# Designing a minibinder for a Cyprinidae MD-2-related protein

A lone tyrosine lies among the leucines, isoleucines and phenylalanines of this site on an MD-2-related lipid-recognition domain-containing protein from Cyprinidae. An 89-residue helical minibinder meets its strands and loops, mainly through helix 3. All structures and outcomes here come from computation, not from experiment.

Target: MLQTDVPMRSPILINIGSRLPLPLEKDTSMEPEPLKKRRSHDQTNLVQSQNPQWPLHTVCDTEKITVTYRSCDLLQDVGFTFLPCPERLTDLIKIRLALILRQPIDELYSSYELWLHGRSIPLLNQDEPLCLPHFPRFKFCGSRRGEIITVESSFKSNIHILLKANFDLKLRATNQDGFLIACVNATLSFH

Starting binder: NKKKKEKEKKIFMEYAKEIEKELDEVVREIFKEHGKSEEEIEEAVKYLKELLEEMAKQIAENMENLAEGMLAVRIIYILLVIEAAQLAA

Structure prediction before any mutation:
Amino acid sequence: MLQTDVPMRSPILINIGSRLPLPLEKDTSMEPEPLKKRRSHDQTNLVQSQNPQWPLHTVCDTEKITVTYRSCDLLQDVGFTFLPCPERLTDLIKIRLALILRQPIDELYSSYELWLHGRSIPLLNQDEPLCLPHFPRFKFCGSRRGEIITVESSFKSNIHILLKANFDLKLRATNQDGFLIACVNATLSFH
Amino acid sequence: NKKKKEKEKKIFMEYAKEIEKELDEVVREIFKEHGKSEEEIEEAVKYLKELLEEMAKQIAENMENLAEGMLAVRIIYILLVIEAAQLAA
Repeated sequence: MLQTDVPMRSPILINIGSRLPLPLEKDTSMEPEPLKKRRSHDQTNLVQSQNPQWPLHTVCDTEKITVTYRSCDLLQDVGFTFLPCPERLTDLIKIRLALILRQPIDELYSSYELWLHGRSIPLLNQDEPLCLPHFPRFKFCGSRRGEIITVESSFKSNIHILLKANFDLKLRATNQDGFLIACVNATLSFH
Repeated sequence: NKKKKEKEKKIFMEYAKEIEKELDEVVREIFKEHGKSEEEIEEAVKYLKELLEEMAKQIAENMENLAEGMLAVRIIYILLVIEAAQLAA
């Protein structure tokens, strides 16, 4: 990857900056509402519609490694598998990602960050185009709204040293118009 | 179609070489941050680059298409950076 040619910023933020001012709705707070989790289970007085998060999914949970992920796309969850867990150096690992396409992808741009817990800057912060108008990499490039996208890959794991450490992997992809196509936050915990 | 597969394999190996350069840079940065000696840095870089090269060759022989191979080697790169961080600790 050529770091000098790859944008370092997410295109999503560019579009957000042009949406001010926000509508002035006097009855609506712009701040996140405090969680109003009552001690009681009185459902008649308050609908407990908390800030819904997609569930935390556990992909691996072994004595050596725990891998979890959560969709950070407010509009949909994502299916992801990472099997078998990389405890066996000779095993073929298969990954599969599946999601429903909410906007077309004539172009698709991914970005990813790898963080070691406790470090103030990422170990990796890189962008990689996945679909370009003139060189579509994947069969799903050019897909329309409503189509199911499945991405599969296989590789052998050669992880030799597993010391206690925690990593976060953040993955984002946006289309040609800056719409969020996929957002995944994953945690890799080595024990 | 044999021509296409050979062209994709060549393109893939060029991509893998670029990832190898990225790995070299990142590993050196990680090890320097942990105060490792130049000898330790060179040993780690050599080890991890040989792993990447070996795994890239396996991907090139087994990939069904260029995109799957490029994704696979990118994932391996991330895993090798994780291993580098653990080796430097």

Edits are always to the binder. Each trial is compared with the parent, the best design so far, and its edits are kept only if it outperforms that parent.

## Trial 1

What does Gln86→Met/Leu87→Pro do at the end of helix 3? It is predicted to impair binding severely. Met86 reaches the target's Phe167 and Phe190 but loses glutamine's hydrogen bond to the Leu163 backbone, and the pose shifts. Position 87 has no lasting contact either way, though proline may distort the helix.

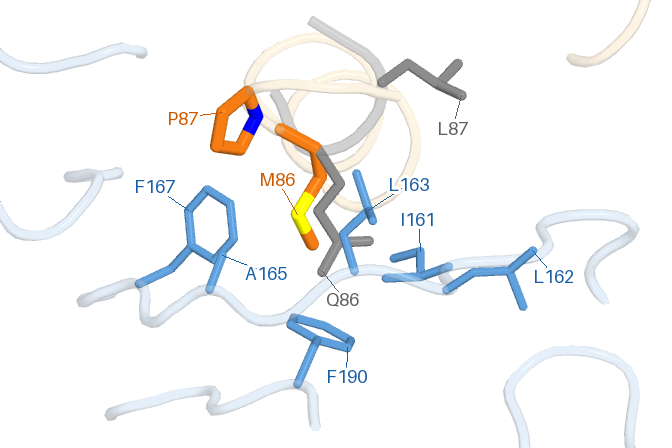
Gln86→Met/Leu87→Pro near the target's Leu163, Phe167 and Phe190, with old side chains gray, new ones orange and target residues blue. Dashes in these pictures mark polar contacts in a single prediction; only those that persist from model to model count as bonds in the text.

## Trial 2

How does Glu22→Val/Glu33→Gln fare in helix 1? It underperforms badly in silico. Neutral Gln33 cannot keep the salt bridge to the target's Arg119, and the pose shifts. Position 22 only grazes the target's Gln126 before and after, making the lost charge pair the likelier cause.

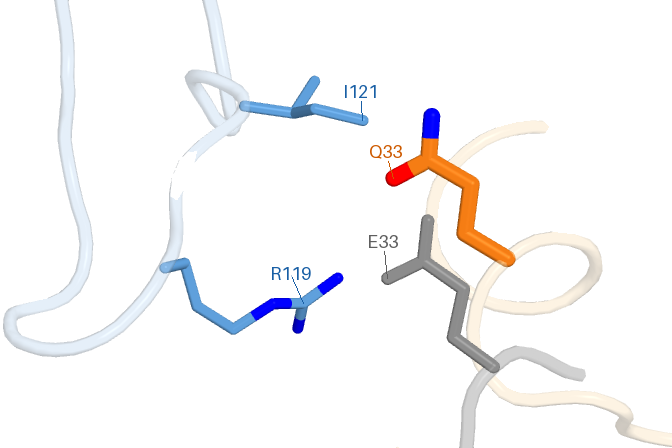
Glu33→Gln beside the target's Arg119 and Ile121.

## Trial 3

What follows from Met55→Ala/Met70→Glu? Predicted binding is essentially unchanged. Ala55, in helix 2, gives up packing on the target's Asn158, while position 70, in helix 3, swaps packing on the target's Arg137 for a salt bridge. The effects may be small, or may cancel.

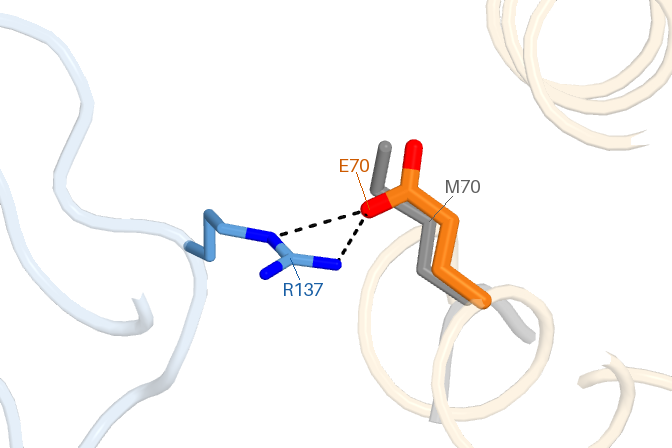
Met70→Glu beside the target's Arg137.

## Trial 4

What about Tyr47→Phe/Arg74→Glu? The variant underperforms in silico. In helix 3, Arg74 packs on the target's Tyr112, hydrogen-bonds to Tyr112 and Gln126, and pairs with Glu128. Glu74 instead lies against the target's Ile159 and Ile161 in a different pose. Position 47, in helix 2, makes no stable contact, so losing the arginine probably matters more.

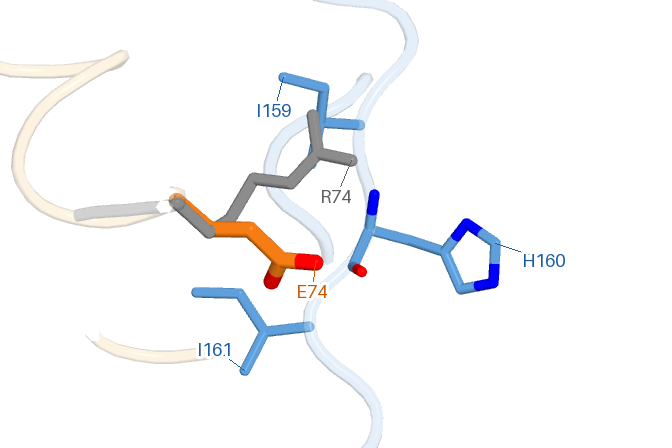
Arg74→Glu near the target's Ile159 and Ile161, with the old binder laid onto the new pose.

## Trial 5

How does helix 3 respond to Leu71→Phe/Ile82→Val? The pair is predicted to impair binding. Phe71 adds the target's Ile95 and Val151 to its Ser153 contact, Val82 keeps the target's Leu114, Phe167 and Phe190, and the pose shifts. These contacts alone do not explain the decline.

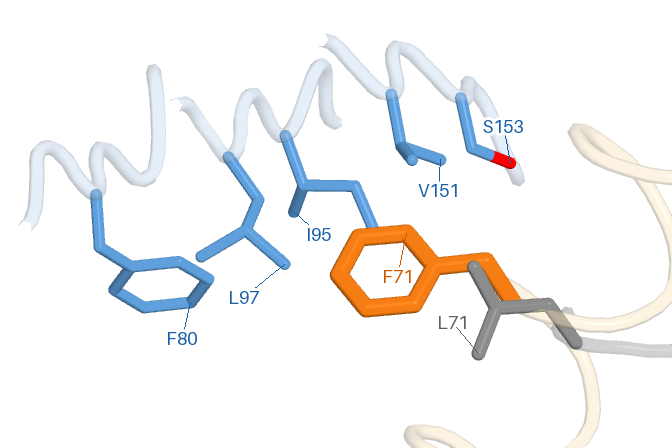
Leu71→Phe among the target's Ile95, Val151 and Ser153.

## Trial 6

What happens with Ala67→Gly/Gln86→Glu at opposite ends of helix 3? This is predicted to improve binding, and becomes the parent. As the pose shifts, Gly67 trades packing on the target's Arg137 and Phe138 for a backbone-to-backbone hydrogen bond with Arg137. Glu86 hydrogen-bonds to the target's backbone at Leu162 as well as Leu163, plausibly because a carboxylate suits backbone NH groups. Either edit could be responsible.

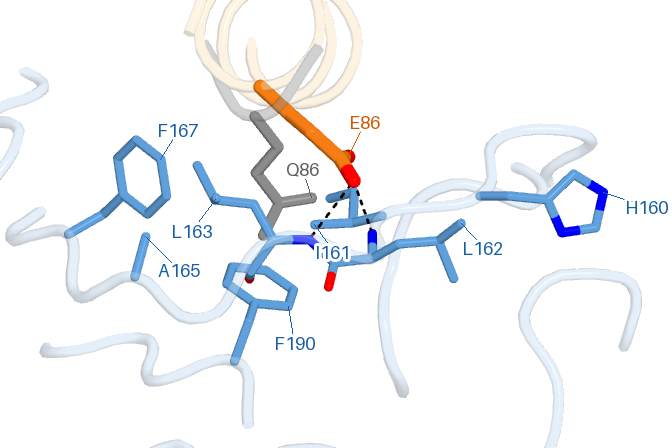
Gln86→Glu beside the target's Ile161, Leu162 and Leu163.

## Trial 7

What comes of Tyr15→Arg/Leu79→Phe? In silico, it underperforms by a wide margin. Arg15, in helix 1, replaces a hydrogen bond and packing on the target's Glu128 with a salt bridge. Phe79 leaves the target's Ile159 for a hydrophobic cluster including Leu89, Phe155 and Leu188. The binder's Gly67 and Glu68 lose their backbone hydrogen bonds, suggesting that the new contacts unseat the start of helix 3.

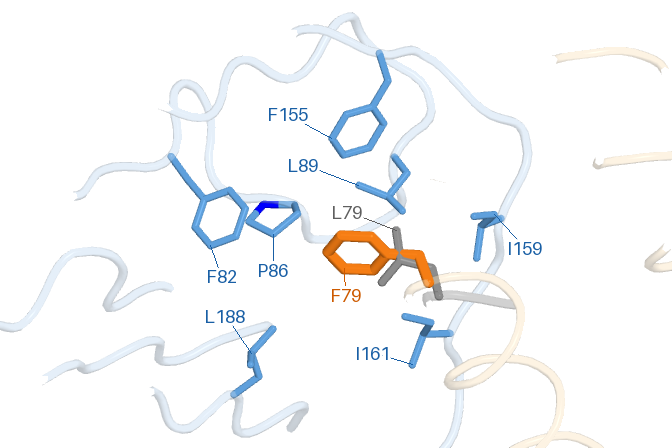
Leu79→Phe among the target's Phe82, Pro86, Leu89, Phe155 and Leu188.

## Trial 8

How does Glu83→Tyr/Glu86→Gln compare? It performs on a par with the parent in silico. Tyr83 packs on the target's Ile159 as glutamate did. Gln86 keeps the hydrogen bond to the target's Leu163 backbone but not to Leu162, so a charge here seems dispensable, at least alongside Tyr83.

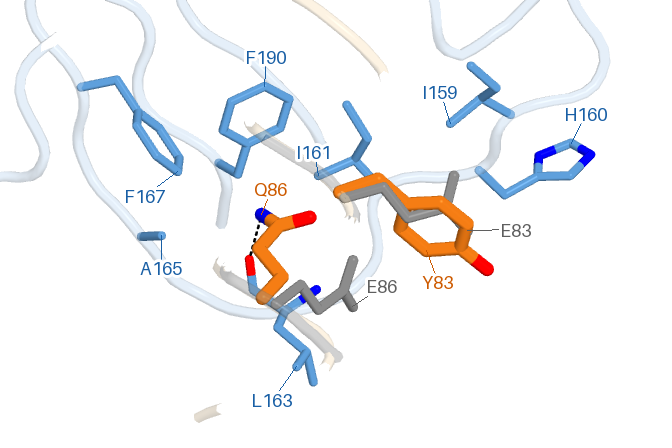
Glu83→Tyr/Glu86→Gln near the target's Ile159, Ile161 and Leu163.

## Trial 9

What is the effect of Arg74→Ser/Val81→Leu? Predicted binding is impaired. The binder adopts a different pose, with Ser74 merely brushing the target's Ile161, and position 81 moving from the target's Leu114 and Leu124 to Phe155. Serine is probably too short to replace arginine's network, though the bulkier leucine may contribute.

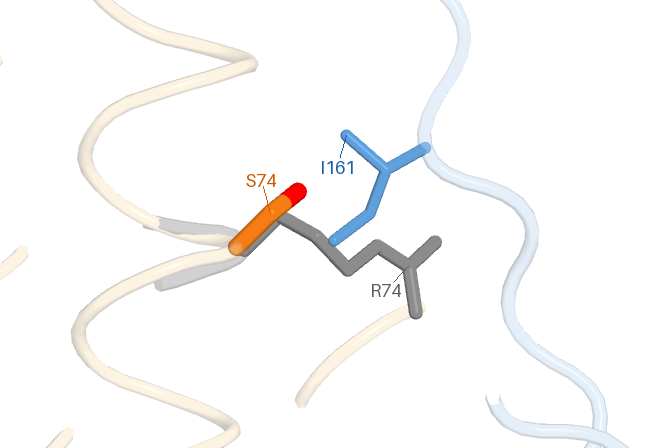
Arg74→Ser near the target's Ile161, with the old binder laid onto the new pose.

## Trial 10

Where does Ile11→Tyr/Leu80→Ser leave the design? It stays roughly level in silico. Tyr11, in helix 1, packs on the target's Phe135, which isoleucine only skimmed, while the binder's Met70 loses that contact. Ser80 gives up most of leucine's contact with the target's Ile159. Gains and losses may balance.

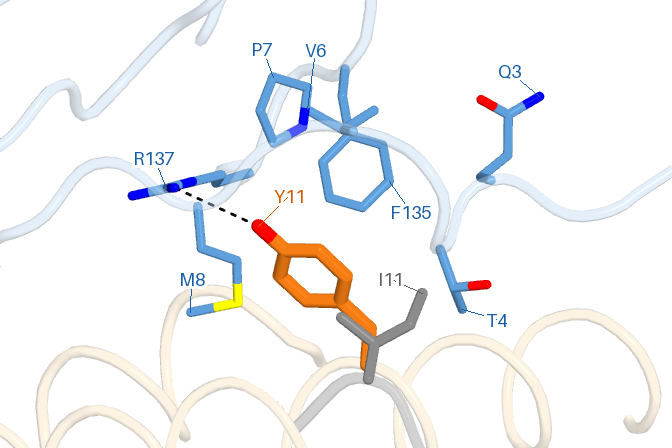
Ile11→Tyr near the target's Phe135 and Arg137.

## Trial 11

What does Ile75→Glu/Glu86→Gln bring? It is predicted to impair binding greatly, and the binder cannot be placed reliably. Ile75 had rested on the target's Phe155, and Glu86 on its Ile161–Leu163 loop. Since Gln86 was tolerated in trial 8, the likely cause is a charge introduced against a hydrophobic surface.

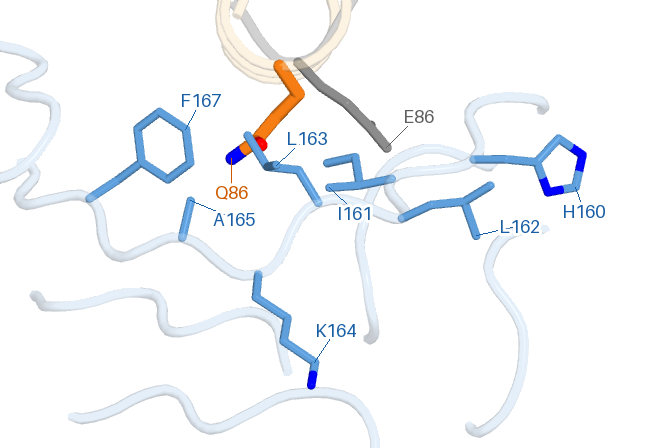
Glu86→Gln near the target's Ile161, Leu162 and Leu163, with the variant laid onto the parent's pose.

## Trial 12

How does Met55→Ala/Glu83→Asp perform? Predicted binding hardly moves. Ala55 loses packing on the target's Ser157 and Ile159, while Asp83 keeps Ile159 and adds Leu162. Together with trial 3, this suggests that the binder's Met55 contributes little.

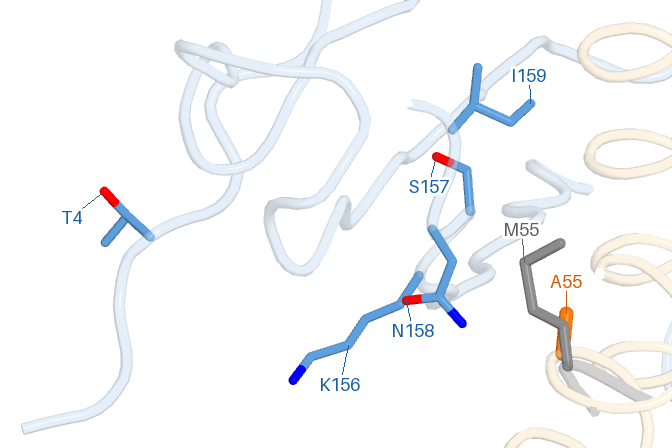
Met55→Ala near the target's Lys156, Ser157 and Ile159.

## Trial 13

What results from Ile82→Leu/Glu86→Asp? The design underperforms in silico. Leu82 retains the target's Leu114, Phe167 and Phe190 but loses Ile161. Asp86 makes neither hydrogen bond to the target's Leu162–Leu163 backbone, probably because it is one carbon too short.

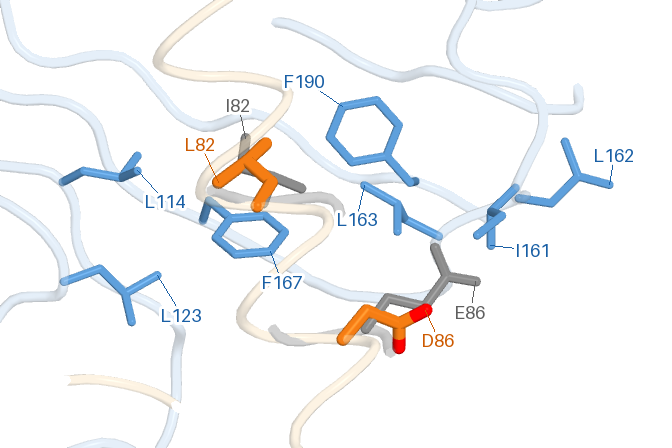
Ile82→Leu/Glu86→Asp near the target's Leu114, Ile161, Leu163 and Phe167.

## Trial 14

How does Tyr77→Lys/Glu86→Gln turn out? It is predicted to impair binding. Lys77 still touches the target's Leu124 and hydrogen-bonds to Gln126, but no longer packs on Gln126. Gln86 keeps both backbone hydrogen bonds while losing the target's Ile161. Given trial 8, the missing aromatic ring is the likelier cause.

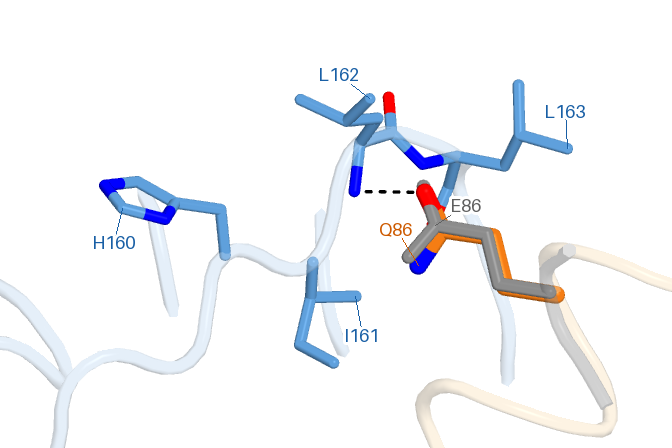
Glu86→Gln beside the target's Ile161, Leu162 and Leu163.

## Trial 15

What do we get from Glu83→Lys/Ala85→Val? The pair outperforms the parent in silico and replaces it. Lys83 stays on the target's Ile159 and adds a hydrogen bond to the His160 backbone, whose carbonyl would suit an amine. Val85 packs on the target's Leu123 and Leu163, where alanine only grazed Leu123 and Phe167. Both additions may help, despite the binder's Ile82 losing contact with Leu114 and its Tyr77 no longer packing on Gln126.

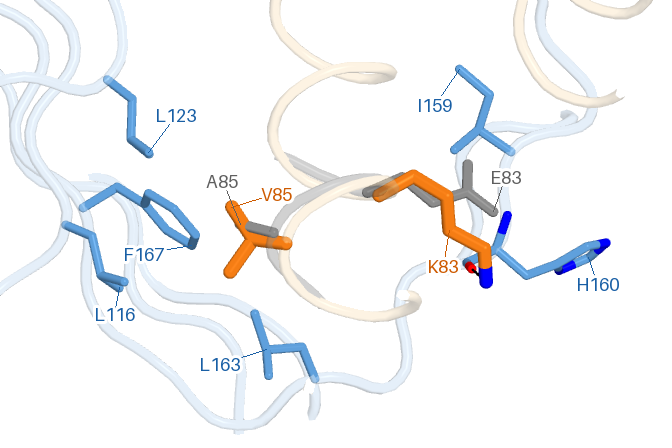
Glu83→Lys/Ala85→Val near the target's Leu123, Ile159, His160 and Leu163.

## Trial 16

What is the result of Gly67→Trp/Arg74→Val? It underperforms in silico. In a different pose, Trp67 lies on the target's Leu163 and Val74 on Ile159 and Ile161. The backbone bond to the target's Arg137 and the links to Tyr112 and Glu128 vanish, and either loss could explain the displacement.

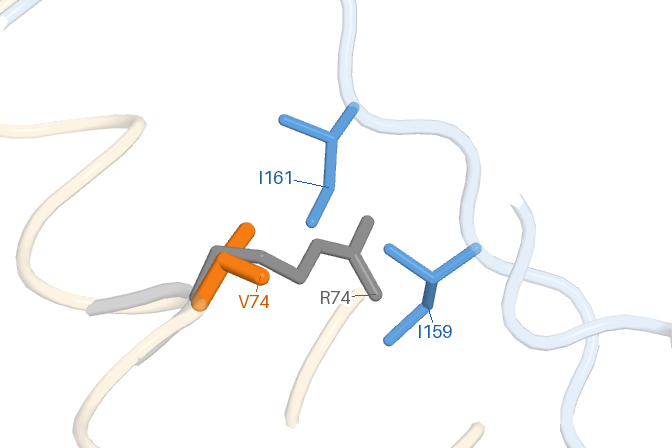
Arg74→Val near the target's Ile159 and Ile161, with the old binder laid onto the new pose.

## What the target wants

The best design comes from trial 15 and carries Ala67→Gly/Glu83→Lys/Ala85→Val/Gln86→Glu. It far outperforms the starting binder in silico, with a confidently predicted interface.

Final binder: NKKKKEKEKKIFMEYAKEIEKELDEVVREIFKEHGKSEEEIEEAVKYLKELLEEMAKQIAENMENLGEGMLAVRIIYILLVIKAVELAA

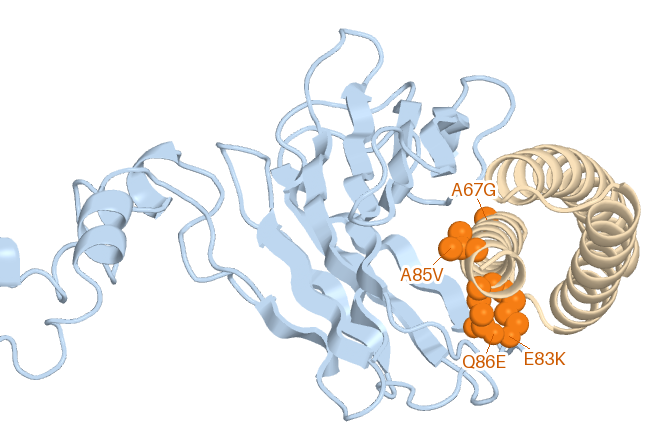
The final complex, with the target pale blue, the binder pale orange and side chains that differ from the start as orange spheres.

Because edits came in pairs, individual preferences are inferences. The predictions favor an aliphatic face on helix 3: Ile75 on the target's Phe155, Leu79 on Leu89 and Ile159, Ile78 and Val81 on Leu114, Ile82 on Phe167 and Phe190, and Val85 on Leu123 and Leu163. The binder's Tyr77 adds a ring against the target's Leu124.

Around that face, they favor polar anchors. The binder's Arg74 engages the target's Tyr112 and Glu128, and every variant lacking it takes a different pose. Its Glu33 pairs with the target's Arg119. The target's loop backbones are met by a small Gly67, by Lys83, and by a long hydrogen-bonding side chain at 86, either glutamate or glutamine. Binder positions 11, 55, 70 and 80 appear more forgiving.

The predictions argue against a charge at binder position 75, aspartate at 86, proline at 87, and phenylalanine at 71 or 79, where touching more of the target does not come with better predicted binding.